# Nanobody contacts with a glyoxalase-family protein

The target was a glyoxalase/fosfomycin resistance/dioxygenase domain-containing protein from Microbacteriaceae: MPVRHLSRVNAGARGRAGALTQGLAYADAASYPRPMAGPIPYLSFDGTARDALEHYREVFGGDVVLHTYAEFGRDDGPEGHIAHGALQGPVDVFASDAAPGEATLELRGILFSLLGASDPATLERWFAALAETGEVIDALALKPWGDHDGQVRDRFGVTRLIGYQGSRTLDDDRSAHSVTRH

The starting binder was a 124-residue nanobody: QVQLVESGGGLVQAGDSLRVSCAGSGFTGIPLTMGWFRQAPGKEREFVASILFLGLAKYADSVRGRFTISRDNAESMMYLQMNSLKPEDTAVYYCAAATLIPPDLSDPDEYDYWGQGTQVTVSS

The predicted pose of the binder on its target:
Amino acid sequence: MPVRHLSRVNAGARGRAGALTQGLAYADAASYPRPMAGPIPYLSFDGTARDALEHYREVFGGDVVLHTYAEFGRDDGPEGHIAHGALQGPVDVFASDAAPGEATLELRGILFSLLGASDPATLERWFAALAETGEVIDALALKPWGDHDGQVRDRFGVTRLIGYQGSRTLDDDRSAHSVTRH
Amino acid sequence: QVQLVESGGGLVQAGDSLRVSCAGSGFTGIPLTMGWFRQAPGKEREFVASILFLGLAKYADSVRGRFTISRDNAESMMYLQMNSLKPEDTAVYYCAAATLIPPDLSDPDEYDYWGQGTQVTVSS
């Protein structure tokens, strides 16, 4: 049975942060307004960080922030490469372009969970949008245990687990609200 | 309440060095962006330097090579080491912080929190 219930961050889409960083002392006391948001992935690209973040903005919404090597006075790579980039919104992503000789993204055995991250209609839209230029690993569909989930690998090689809990039928739950999208 | 408190300002001679500090408190997490701005009498507040949570730093052209910004996230501190000070560096220096990473690190309107300022005076 896949994990079903990663909680949404109560503080909304803005201001979530949490990345693994080299050489920086990071105090992880920041994020307790709700059951924990998971870590924000910090993805390393080979010159395509801008393209990836813009793609994710098109899929998830939010704002892209890009800062180049030139802006920080870095000379260990192309001036136009991204020294730090962020998508800040419903789904937070950090990204940078690796300097020559540094490792880039290679994911095996890792899924980034968006289980319950939004209403079902939005999750269906996100899945379809990622799948358009990516690869469906497991269709977003009703499963034998009553929930919907699926897995999609996007064109940058990032695999996401997307899903939501099944609803009770309207007839079975007349005294309570039916499935609420929000 | 988020609070930023600057310290370490003072009167120095041209060519001297000075280190100003900013102590932060009340954040629910580390601010992703911190910066220093300054305002001389009769002038608008101008960008000096900013630093991201990972340590990437941006400097105004007028201070590049002379000033160094740093931060200690564990202690909620930011510093500005100012070397080779000139009379034109005379200003009130303000600490600023933003919860997110702004698209323009040099724009004061992008910063959510401000300190009260510390005076730096460089005599010739």

The site comprised target strand residues, including Tyr42, His67, His84, Gln88 and Phe94, together with helical Glu71 and Phe72. The binder met it mainly through hydrophobic side chains in its CDR loops, with a salt bridge from Lys58 to target Glu71 and backbone hydrogen bonds from Ile101 and Pro102 to target Gln88 and His67.

All structures and binding outcomes here were predicted computationally, not measured. Numbering is sequential along each chain, without an antibody scheme. Each round made substitutions in the binder and was compared with the working design, the best one up to that point.

## Contacts around target Tyr42, Val65 and Phe94

In round 1, Leu54Tyr with Pro103Tyr was predicted to bind worse. Leu54 in CDR2 had rested against target Tyr42, and Pro103 in CDR3 had grazed target Val65 and His67. The variant could not be placed reliably, leaving open which bulky ring was responsible.

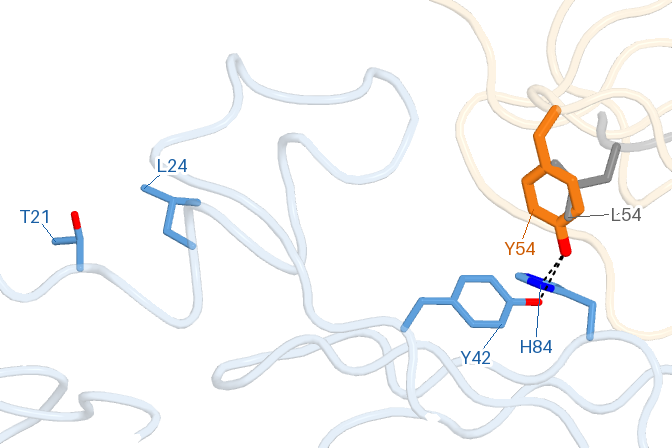
Leu54Tyr near target Tyr42 and His84, with the old side chain gray, the new one orange and target residues blue. These views use one predicted model apiece and draw its polar contacts as dashes; the text follows the consensus of the predictions, so the two can differ.

Round 2 paired Leu54Gln with Pro103Ser and left predicted binding about the same. In a shifted pose, Gln54 exchanged hydrophobic contact for hydrogen bonds to target Tyr42 and His84, while Ser103 remained as peripheral as the proline. The starting design was retained.

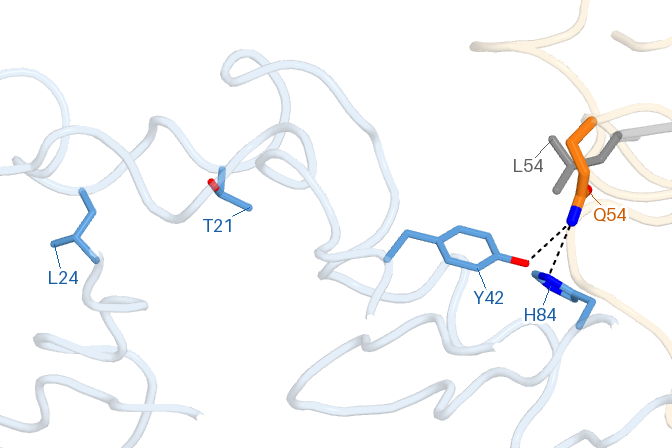
Leu54Gln beside target Tyr42 and His84.

Leu32Glu and Pro103Gln, in round 3, were together computed to be favorable and gave the new working design. The binder adopted a different pose, in which CDR1 residue 32, formerly against target Phe94, only brushed Phe94 and His84. Gln103 lay against target Val65 and hydrogen-bonded to the Val64 backbone. That bond was a plausible source of the gain, although neither substitution was tested alone.

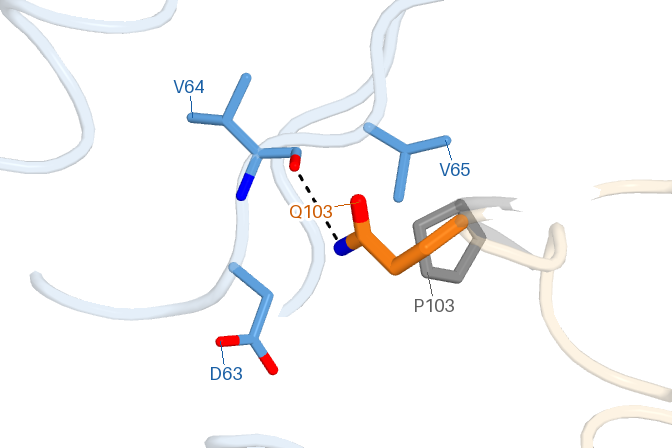
Pro103Gln near target Asp63, Val64 and Val65, with the old binder laid onto the new pose.

## CDR1 and the contact with target Gln88

Ile30Ala made no appreciable difference to predicted binding in round 4 and was not kept. Neither side chain at this CDR1 position contacted the target steadily, though a shift in pose brought binder Ile101 against target Phe94.

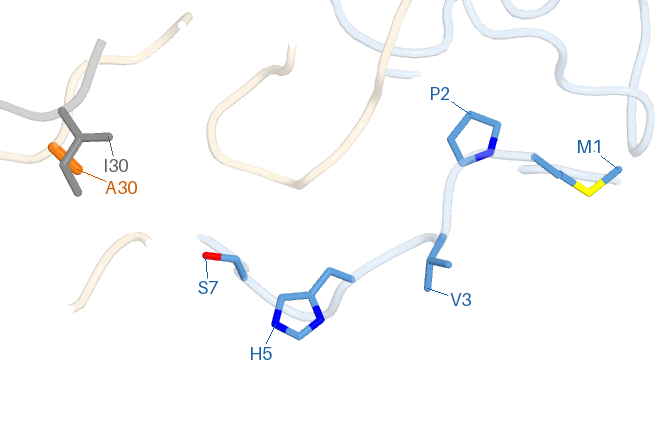
Ile30Ala with target Val3, His5 and Ser7.

Round 5 combined Gly29Ser with Leu100Ile, again without a computed change in binding. Position 29 made no lasting contact as either residue. Ile100 only skimmed target Gln88, where leucine had fitted more closely, suggesting some latitude at this CDR3 position. Neither substitution was carried forward.

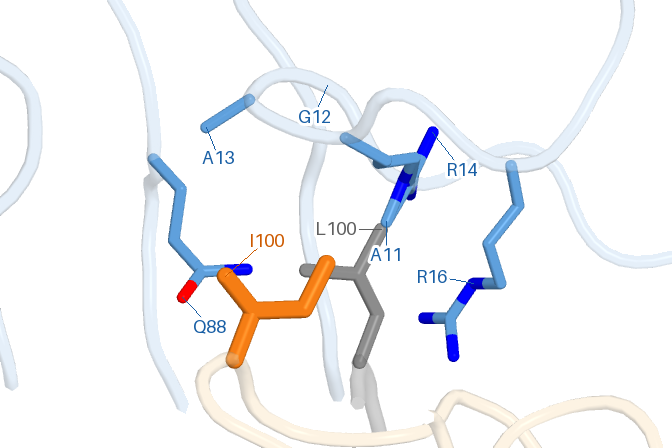
Leu100Ile near target Arg14 and Gln88.

## The surface around target Phe72 and His84, and the loop margins

The round 6 variant, Leu56Thr with Ile101Leu, was predicted to bind far worse. Leu56 in CDR2 had covered target Phe72, Ala83 and His84, while Ile101 had lain against target Val65 and His84. No dependable pose emerged. A shorter, more polar residue at 56 or altered branching at 101 could have disrupted the fit.

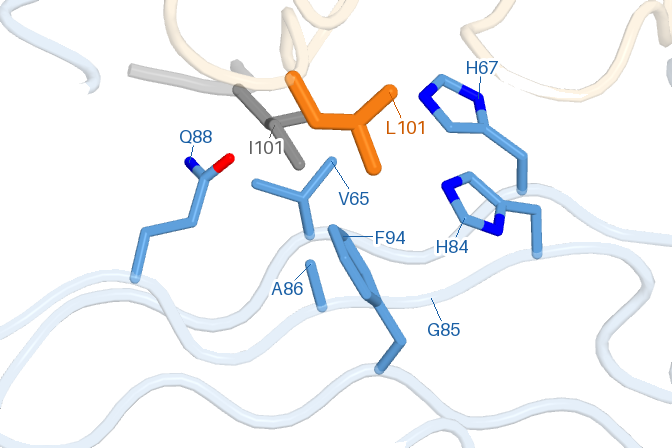
Ile101Leu among target Val65, His84 and Gln88.

In round 7, Ile30Val with Thr99Ile was computed to be neutral and was set aside. The pose differed, but neither position engaged the target consistently before or after.

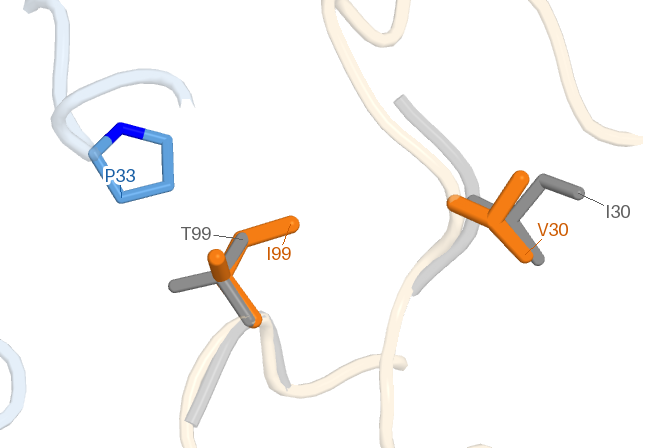
Thr99Ile and Ile30Val with target Pro33, the old binder laid onto the new pose.

Thr28Asp, in round 8, left predicted binding essentially unchanged and was not adopted. Like the threonine, the added CDR1 carboxylate found no stable partner on the target.

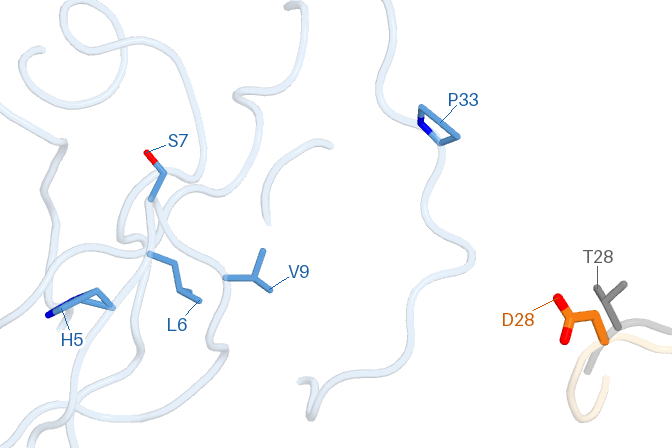
Thr28Asp with target His5, Leu6 and Ser7.

Leu56Val with Tyr113Met was computed to be strongly unfavorable in round 9. The variant's placement was uncertain. Because Tyr113 in CDR3 had made no steady target contact, the likelier cause was that valine could not span target Phe72, Ala83 and His84 as leucine had, although an effect of Met113 on the loop remained possible.

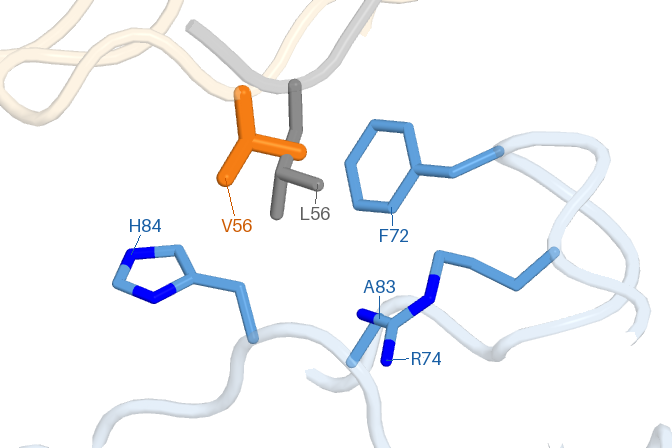
Leu56Val near target Phe72, Ala83 and His84.

Round 10 introduced Phe27Val, which was predicted to bind about as well and was not retained. The pose shifted, but neither the CDR1 ring nor its smaller replacement had a persistent target contact.

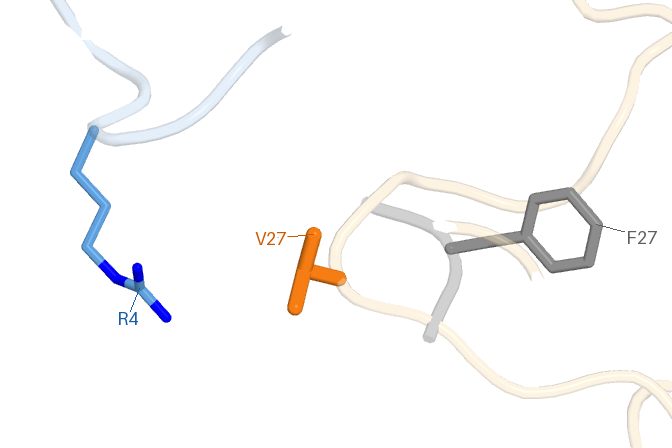
Phe27Val with target Arg4, the old binder laid onto the new pose.

Gly26Glu was computed to be neutral in round 11, leaving the working design in place. This CDR1 position stayed clear of the target with or without a charged side chain.

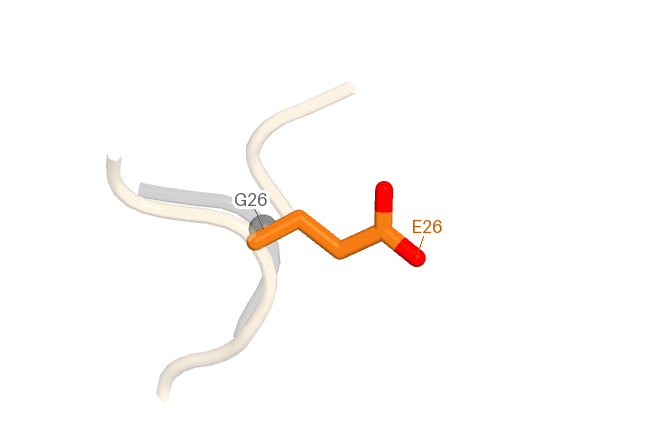
Gly26Glu, with the old binder laid onto the new pose and no target residue close enough to draw.

In round 12, Gly26Pro with Leu56Ala was predicted to bind worse. No reliable pose was obtained. Alanine would be expected to lose most of the contact Leu56 made with target Phe72, Ala83 and His84, consistent with the other shortened side chains there. Proline might also have strained CDR1, despite position 26 lying outside the interface.

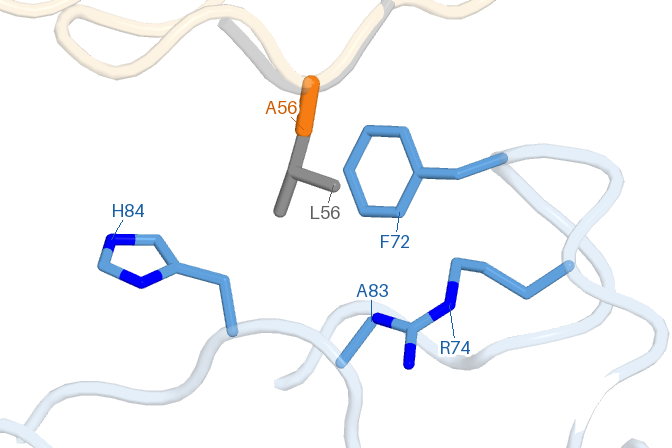
Leu56Ala near target Phe72, Ala83 and His84, with the variant laid onto the earlier design's pose.

## CDR3 along target Val64 to Phe72, and the loop margins

Gln103Phe produced no clear change in predicted binding in round 13. The hydrogen bond to the target Val64 backbone was lost, and the ring settled against target Asp63 and Val65, perhaps compensating through its larger surface. Gln103 was retained.

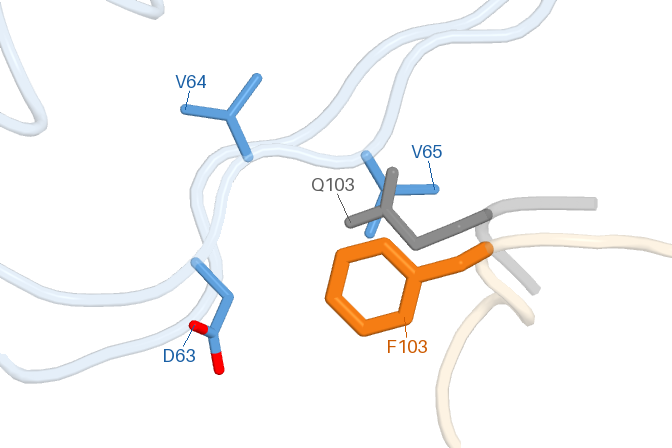
Gln103Phe beside target Asp63, Val64 and Val65.

Round 14, Phe27Pro with Leu105Glu, was predicted to bind much worse. Leu105 in CDR3 had sat against target His67 and Phe72, whereas Phe27 had lacked steady contact. A carboxylate would probably suit those rings poorly, especially near target Glu71. Without a trustworthy pose, however, this could not be separated from distortion of CDR1 by proline.

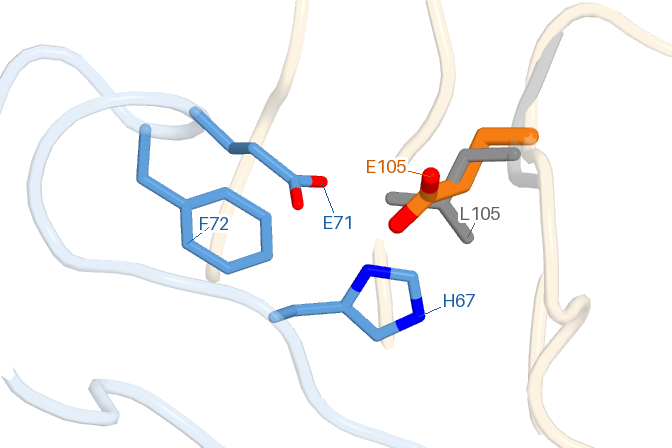
Leu105Glu near target His67, Glu71 and Phe72, with the variant laid onto the earlier design's pose.

Gly26Gln with Thr99Leu, in round 15, was computed to be neither favorable nor unfavorable and was not kept. The pose moved, yet both positions remained without a regular target partner.

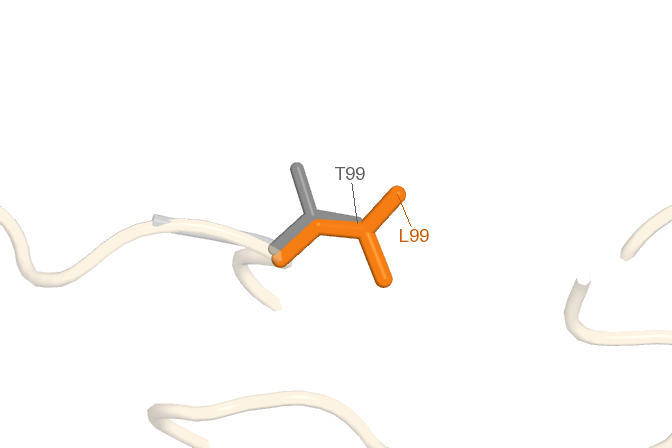
Thr99Leu, with the old binder laid onto the new pose and no target residue close enough to draw.

## Around target Tyr42 and His84, and the CDR3 base

In round 16, Gly29Ser with Leu54Gln was predicted to bind better and became the working design. Ser29 still made no steady contact. Where Leu54 had simply leaned on target Tyr42, Gln54 hydrogen-bonded to Tyr42 and His84 and also lay against His84. An amide suits these polar ring side chains, but each substitution had appeared earlier in a neutral pair, so the benefit may have depended on the surrounding sequence or the shifted pose.

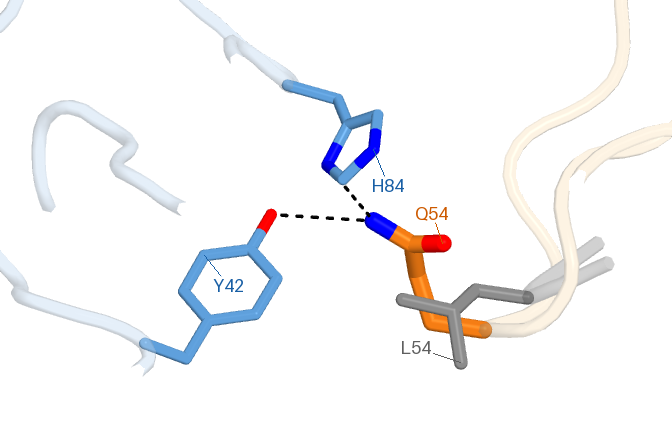
Leu54Gln with target Tyr42 and His84.

Tyr113Phe left computed binding about level in round 17 and was not adopted. Neither ring touched the target steadily, so the lost hydroxyl had no evident role at the interface.

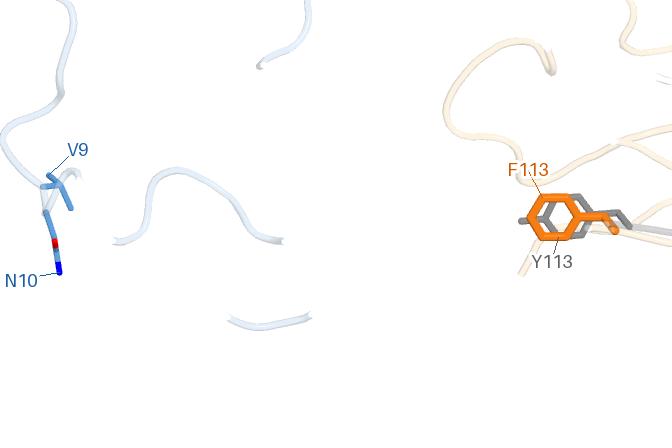
Tyr113Phe with target Val9 and Asn10.

Ile101Thr, in round 18, was predicted to bind far better and was carried forward. Threonine preserved isoleucine's contacts with target Val65 and His84 and its backbone hydrogen bond to target Gln88. As the pose shifted, binder Phe53 gained contact with target Tyr42 and His84, while Gln54 lost its packing against His84 but kept its hydrogen bonds. The smaller, still beta-branched side chain may have let CDR2 settle more closely, although the contacts did not fully explain so large a gain.

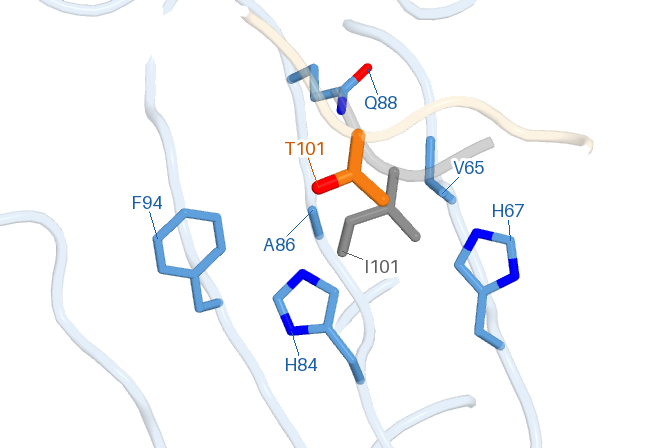
Ile101Thr among target Val65, His84 and Gln88.

## The complete interface

The best design overall carried Gly29Ser, Leu32Glu, Leu54Gln, Ile101Thr and Pro103Gln. It had a confidently modelled interface and was predicted to bind far better than the starting nanobody.

Its sequence was: QVQLVESGGGLVQAGDSLRVSCAGSGFTSIPETMGWFRQAPGKEREFVASILFQGLAKYADSVRGRFTISRDNAESMMYLQMNSLKPEDTAVYYCAAATLTPQDLSDPDEYDYWGQGTQVTVSS

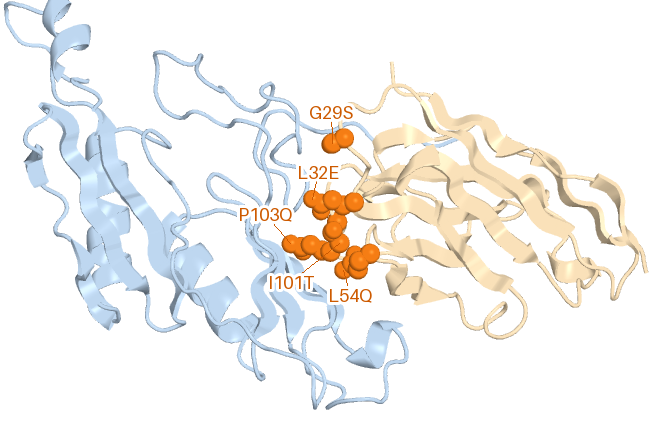
The final complex, with the target pale blue, the binder pale orange and side chains differing from the start as orange spheres.

The predictions favored a hydrophobic center with polar contacts around it. Binder Leu52, Leu56 and Leu105 surrounded target Phe72, and Phe53 met target Tyr42, His84 and Phe94. Binder Lys58 paired with target Glu71, Leu100 lay against target Arg14 and Gln88, and the backbone at 101 and 102 hydrogen-bonded to target Gln88 and His67. Positions 52, 53, 58 and 102 were never varied.

Among the side chains tried, the predictions supported a small beta-branched threonine at 101 and, in the right context, a hydrogen-bonding glutamine at 54. Position 103 accepted glutamine or phenylalanine, and glutamate was accommodated at 32. Positions 26 to 30, 99 and 113 offered no steady contact to build on. The changes to avoid were shortening Leu56 and placing an acid at 105, and less certainly tyrosine at 54 or 103, leucine at 101 and proline at 26 or 27, since all were tested only in pairs.